# Editing a nanobody against a response regulator receiver domain

The target was a response regulator receiver domain-containing protein from Pseudomonadota.

Target sequence: MIHPVYLVDDDEAVCKALALLLSTVGITATGFGDPQAFLAEVPKLSPGCLILDIRMPAISGLKLQERLTAQGIDWPTIVISGHGDIEACRRAFRNGAVDFLSKPVDEQDLIDAIQRGQEVLARTLDRRPNRRKRWRCSPR

Starting nanobody, numbered sequentially like the target: EVQLVESGGGLVQAGGSLGLSCSASGLIFSKYSMGWYRQAPGKQREFVARIFSLGVINYADTVKGRFTISRDNAKNTVYLQMNSLKPEDTAVYYCSSRRLFSDPYWGQGTLVTVSS

A model of the two together, with the target as the first chain:
């Protein structure tokens, strides 16, 4: 089963481009330009893969990740950074991210990260015991 | 410095064809999504066609079936073949390039005029 993707990025053009790209591989992506609006909608959304840009005007993607965790949301999360910062990478993975990608982002790398997130989500929904893995930073 | 240079614009009769090209420099072309946008006088710039670095292609509904975008990574060039041209296709055509989550680069444009 292919689960939805939710993108939180204040740039509408980025959200549209990603949705178009992902639709060609059968992935439905919904963009949210306002992190607070996304937080309000999360209780109504089906579990999916999150893509969070670290640098957003109102709230950082790392802070948004923390807010989601506080609400009990453990959806697979891919964090996008404007610069390969090892400390940001470590924080993202400590907060439960399944991948961390530095801008400029290769299209195949993003698709691969989303597919890995789909696999993680499927296992979480399958509720297999003791299937926890530690993710490692890969600053590229 | 990234530069995008469009060429191939001109005057063409309705029903005719015209080929545009855009040469890119200062970037690793194969990693970029390339696109065409157009702007008629007094109107907002509108999307025409895009070809992703992975080769995926999207068209605006208004040009689908008439326009073909393609790219040649060896020549750092993106093309727009425009067939069955209509007067409403008259616009300045702009080449664009971008990476995911990054701002686009723009060319200076090439004028296409379609006479009835």

All structures and binding effects described here were computed, not measured.

## Trial 1: L54R

In the binder's CDR2, L54 rested against target E107 and Q108 and formed a backbone hydrogen bond to E107. Swapping in arginine was predicted to leave a much weaker binder, and the starting design remained the current lead. No reliable complex emerged. Although arginine might seem a natural partner for glutamate, its long, charged side chain may have fitted poorly here.

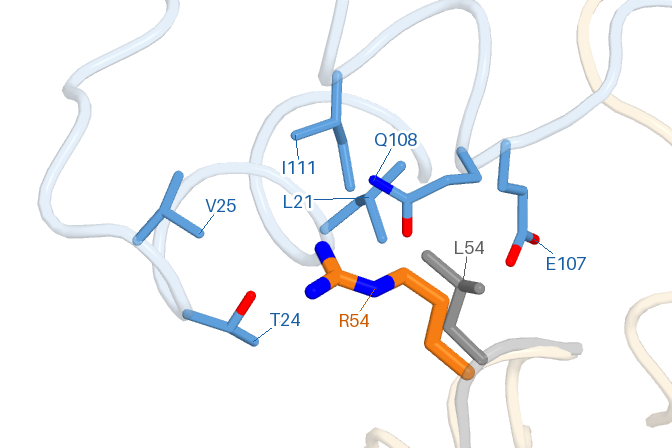
L54R near target E107 and Q108, with the old side chain gray, the new one orange and target residues blue. Throughout, dashed lines are the polar contacts of just the one model drawn; some don't hold up in repeat predictions, and the text doesn't count them.

## Trial 2: K31S

Binder K31, in CDR1, formed a salt bridge with target D106. Given K31S, the model expected greatly diminished binding, and the edit was dropped. The binder could not be placed with confidence. Serine is short and uncharged, so losing the salt bridge was the likely cause.

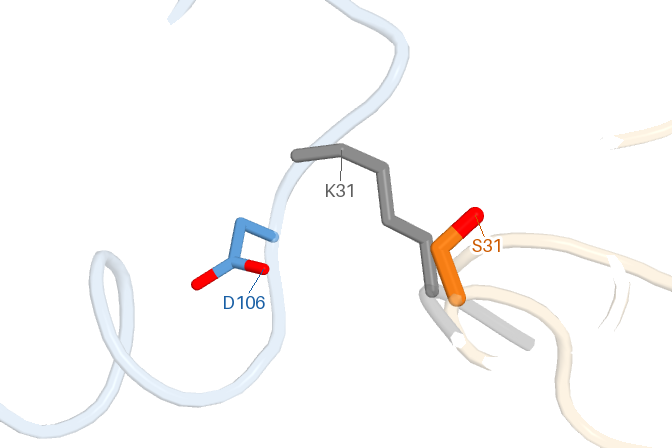
K31S beside target D106.

## Trial 3: L100Y

Binder L100, in CDR3, nestled among target L21, V105, E107 and L110. The model estimated that L100Y sharply reduced binding, so leucine stayed. The resulting arrangement was too uncertain to interpret, but a rigid ring with a polar tip was probably too much for this mostly nonpolar space.

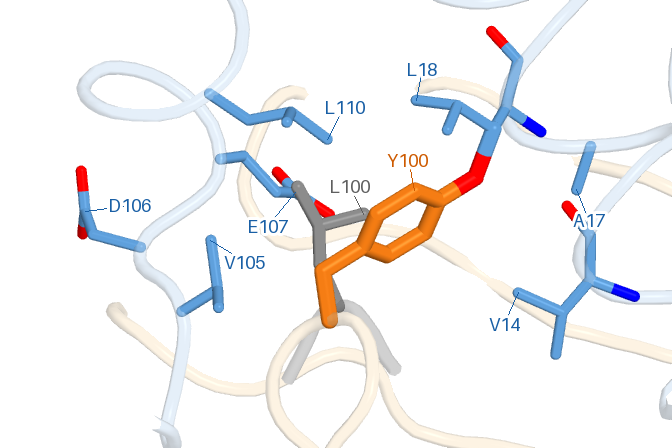
L100Y among target A17, L18, V105, E107 and L110.

## Trial 4: F101Q

Binder F101, also in CDR3, reached into a pocket formed by target L7, V14, I51, I80, K103, V105 and L110, with a backbone hydrogen bond to K103. F101Q was predicted to be strongly affinity-reducing and was discarded. No dependable binding mode remained. Glutamine's polar amide was presumably a poor substitute for a ring in such greasy surroundings.

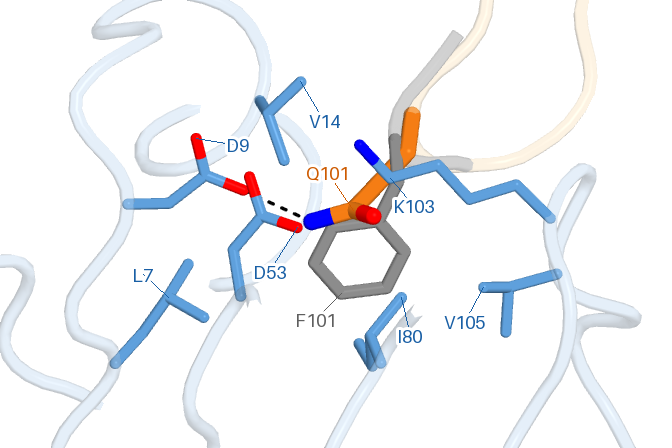
F101Q with target L7, V14, I80, K103 and V105.

## Trial 5: N58D

Binder N58, in CDR2, lay against target L20. With N58D, predicted binding went up, and this design became the current lead. Aspartate still touched L20, offering nearly the same shape with a negative charge. The contacts did not explain the gain.

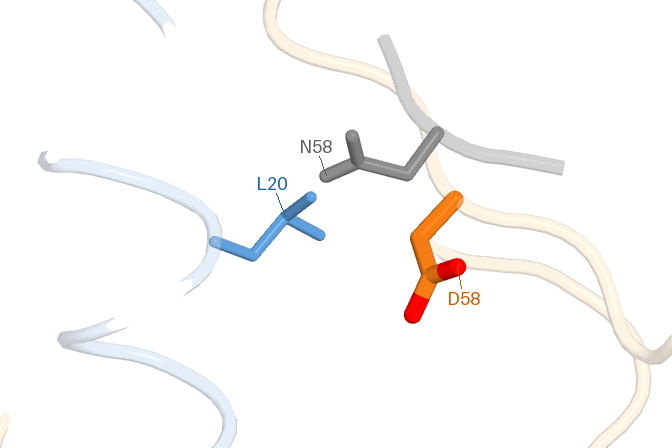
N58D beside target L20.

## Trial 6: R98G

Binder R98, in CDR3, only grazed target D11, A13 and V14. Swapping in glycine was predicted to leave about as good a binder, and the edit was not kept. G98 had no lasting target contact. Binder L100 gained target A17, while binder L54 lost target Q108 and binder F101 lost target L110. The arginine apparently contributed little overall.

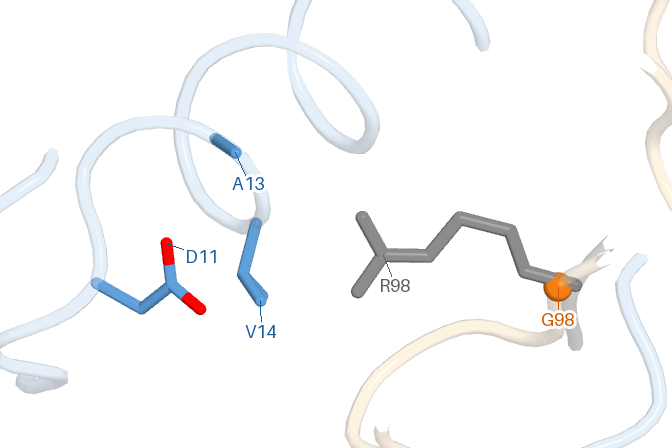
R98G near target D11, A13 and V14.

## Trial 7: L54S

Binder L54 still had its backbone hydrogen bond to target E107 and its contacts with E107 and Q108. Given L54S, the model expected far poorer binding, so the current lead stood.

Serine merely brushed target L21 and E107, and the backbone hydrogen bonds to E107 from both binder positions 53 and 54 disappeared. A new bond from binder R99 to the target's V105 backbone did not compensate. Together with L54R, this suggested that leucine's nonpolar bulk helped seat the loop against E107.

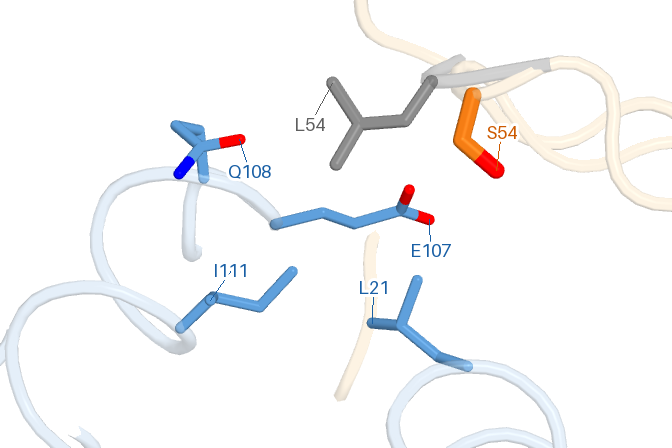
L54S near target L21, E107 and Q108.

## Trial 8: R98L

This edit put leucine in place of binder R98, which skimmed target D11, A13 and V14. The model estimated that R98L diminished binding, and it was set aside.

L98 found no stable partner. Binder R99 gained hydrogen bonds to the target backbone at P104 and V105, and binder L100 reached target A17, while binder F101 lost target L110. Since glycine was tolerated despite that same loss, the contacts gave no clear explanation. A branched hydrophobic group may simply have suited this spot poorly.

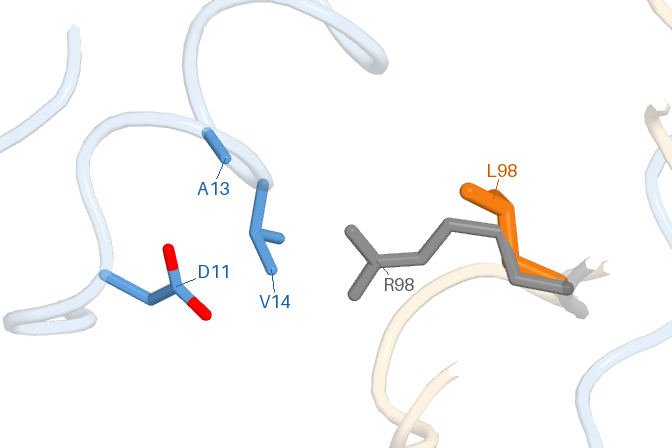
R98L near target D11, A13 and V14.

## Trial 9: F101P

In the current lead, binder F101 sat among target L7, V14, I80, K103, V105 and L110. F101P was predicted to be severely affinity-reducing and was not adopted. The model found no convincing complex. Proline probably left the pocket unfilled, and its constrained backbone may also have distorted CDR3.

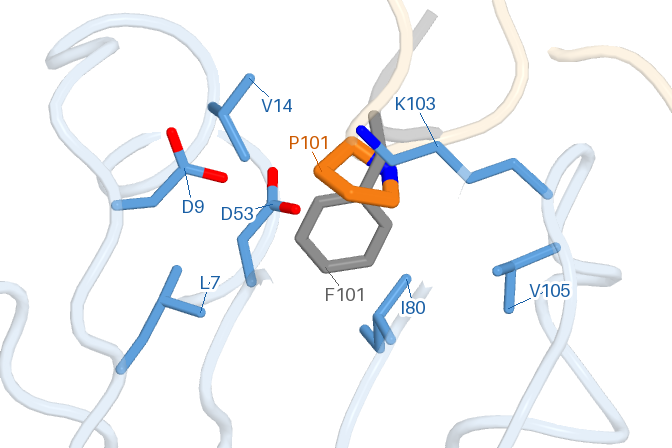
F101P with target L7, V14, I80, K103 and V105.

## Trial 10: S53A

Binder S53, in CDR2, hydrogen-bonded to target E107 through both its backbone and its side chain. With S53A, predicted binding rose, and the edit joined N58D in the current lead.

A53 kept the backbone bond, while binder L54 lost contact with target Q108. The hydroxyl was evidently dispensable. Perhaps its hydrogen bond had not repaid the cost of shedding water, a cost that alanine's methyl group avoids.

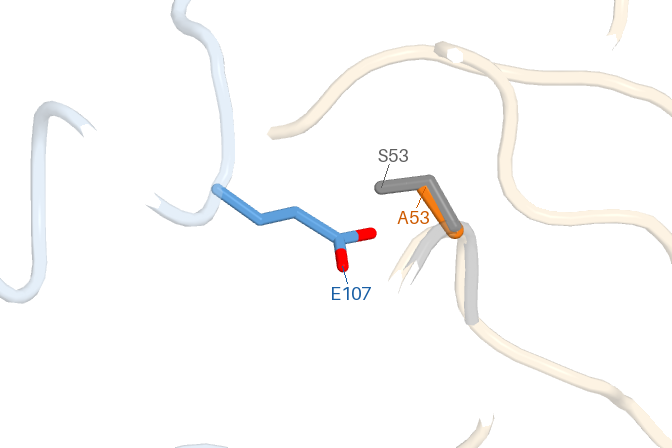
S53A beside target E107.

## Trial 11: F101Y

Binder F101 contacted target L7, V14, I80, K103, V105 and L110, with its backbone bonded to K103. Swapping in tyrosine was predicted to give a roughly equal binder, so phenylalanine was retained.

Y101 kept V14, I80, K103 and V105 but lost L7, L110 and the hydrogen bond. Binder V56 gained target L21, and binder L100 settled against target V105 with a backbone-to-backbone hydrogen bond. Keeping an aromatic ring probably preserved enough of the fit for these shifts to balance.

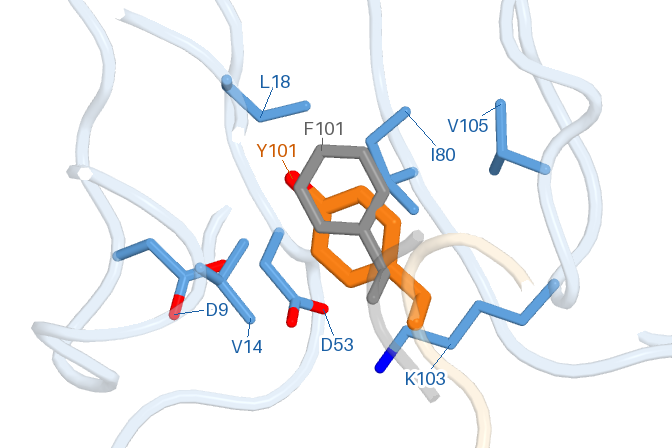
F101Y with target V14, I80, K103 and V105.

## Trial 12: S33A

Binder S33, in CDR1, made only glancing contact with target E107. Given S33A, the model expected essentially unaltered binding, and the edit was not carried forward. Alanine was just as peripheral. Binder A53 and L54 picked up contacts with target E107 and Q108, respectively, to no evident benefit.

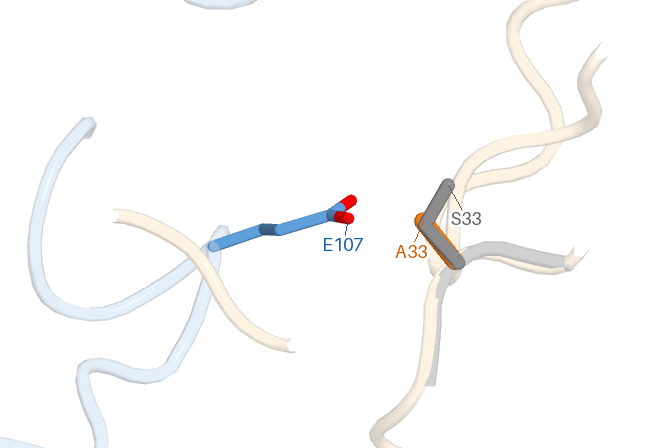
S33A near target E107.

## Trial 13: R99H and S102R

In the binder's CDR3, R99 leaned on target P104 and formed a salt bridge with D106, while S102 lightly touched target K103 and P104. The model estimated that R99H and S102R together greatly weakened binding, and both were dropped.

No trustworthy structure resulted. Histidine may have broken the salt bridge, or the new arginine may have been repelled by target K103. This trial could not separate the two effects.

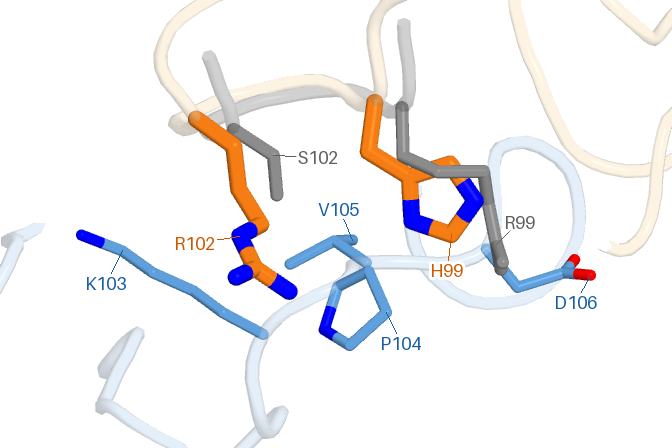
R99H and S102R near target K103, P104, V105 and D106.

## Trial 14: R98S and F101E

Binder R98 lay loosely by target D11, A13 and V14, while binder F101 occupied its pocket and hydrogen-bonded to target K103. R98S with F101E was predicted to be strongly affinity-reducing, and neither was kept.

The binder's placement became uncertain. Burying glutamate among nonpolar residues was the likelier problem, given the earlier results for F101Q and R98G, although neither edit was tested alone.

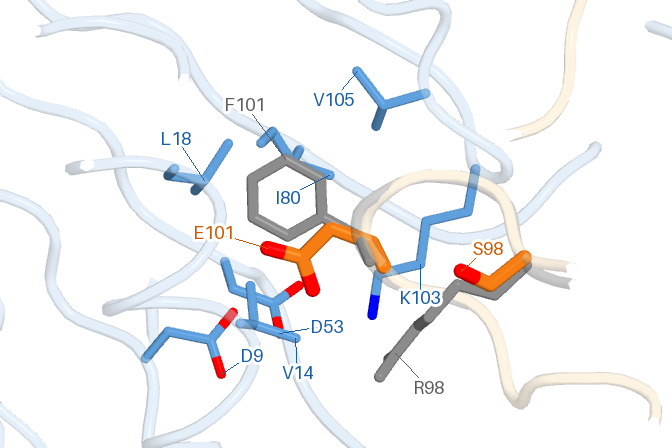
F101E and R98S, with target V14, I80, K103 and V105 among the residues drawn.

## Trial 15: L100V

In the current lead, binder L100 made its steady contact with target L110. With L100V, predicted binding went down, so leucine remained. Valine touched target E107 instead of L110. Being a carbon shorter, it probably could not reach the hydrophobic surface as well.

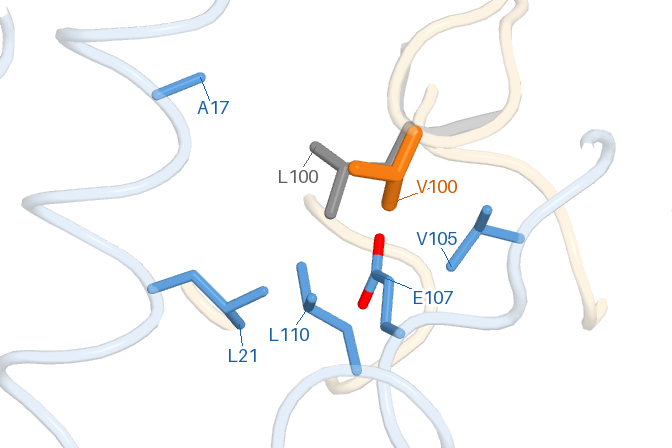
L100V among target A17, L21, V105, E107 and L110.

## Trial 16: F101V

Binder F101 still lay against target L7, V14, I80, K103, V105 and L110, with its backbone bond to K103. Swapping in valine was predicted to leave a far weaker binder, and the current lead was unchanged. No credible complex formed in the model. Hydrophobicity alone seemed insufficient, as the pocket apparently needed the size and shape of a ring.

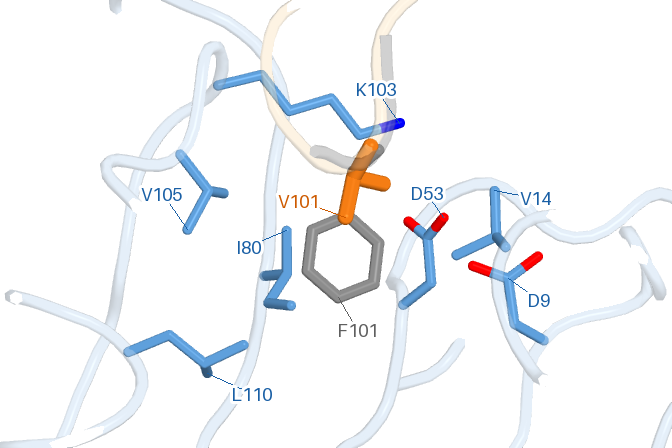
F101V with target V14, I80, K103, V105 and L110.

## Trial 17: F52M and L100I

Binder F52, in CDR2, covered target A17, L20, L21 and E107, while binder L100 touched target L110. Given F52M and L100I together, the model expected improved binding, and both entered the current lead.

M52 kept the same partners as phenylalanine. I100 contacted target A17, L18, V105 and L110, and binder F101 regained target I51. Flexible methionine and differently branched isoleucine may have fitted the nonpolar surface more closely, but neither edit could be credited alone.

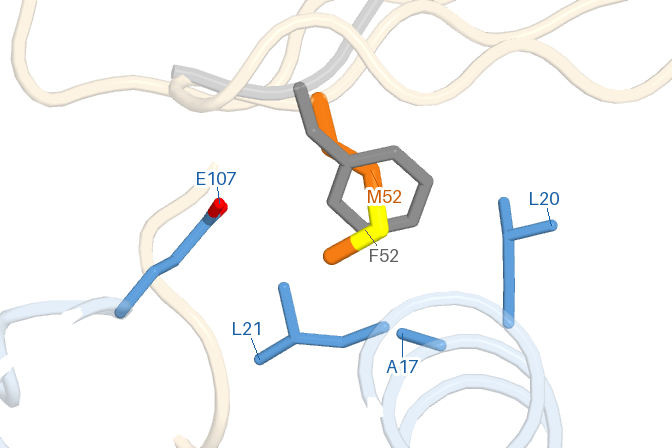
F52M with target A17, L20, L21 and E107.

## Trial 18: S102Y

Binder S102 made only faint contact with target K103 and P104. The model estimated that S102Y reduced binding, so serine stayed.

Tyrosine lay firmly against K103 and P104, binder L54 regained target Q108, and binder R99 recovered a salt bridge with target D106. However, binder I100 lost target V105, and binder F101 lost target L7 and I51. The added bulk probably eased CDR3 out of the pocket, trading buried contacts for less valuable ones at the rim.

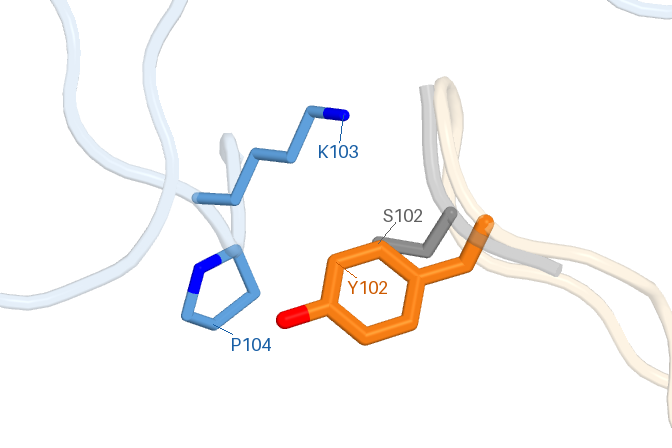
S102Y beside target K103 and P104.

## The final design

The best design came from trial 17 and carried F52M, S53A, N58D and L100I. It was predicted to bind far better than the starting nanobody, with a confidently modelled interface.

Final sequence: EVQLVESGGGLVQAGGSLGLSCSASGLIFSKYSMGWYRQAPGKQREFVARIMALGVIDYADTVKGRFTISRDNAKNTVYLQMNSLKPEDTAVYYCSSRRIFSDPYWGQGTLVTVSS

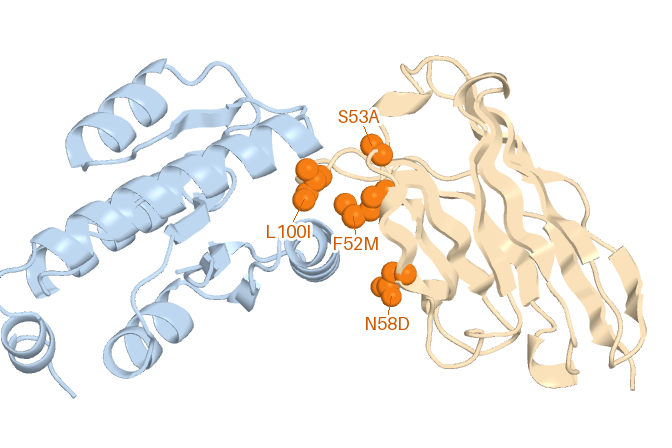
The final complex, with the target pale blue, the binder pale orange and side chains that differ from the start as orange spheres.

## What this target wants from a binder

The predictions favored a hydrophobic core supplied by CDR3. Binder position 101 needed an aromatic ring, phenylalanine or tyrosine, in the pocket around target V14, I80 and V105. Position 100 suited leucine or isoleucine reaching target L110, with isoleucine tested only alongside M52.

In CDR2, the predictions favored A53 and L54 holding their backbones against target E107, with M52, V56 and D58 along the helix bearing target L20. In CDR1, they favored K31 paired with target D106. Binder R99 against target P104 seemed worth keeping, though it was never changed alone. Binder R98 formed a salt bridge with target D11 in the final model, but glycine had been tolerated there earlier.

The predictions argued against small or nonaromatic polar residues at binder position 101, tyrosine or valine at 100, arginine or serine at 54, serine at 31, leucine at 98 and probably bulky residues at 102. New contacts at the rim did not appear worth disturbing the core.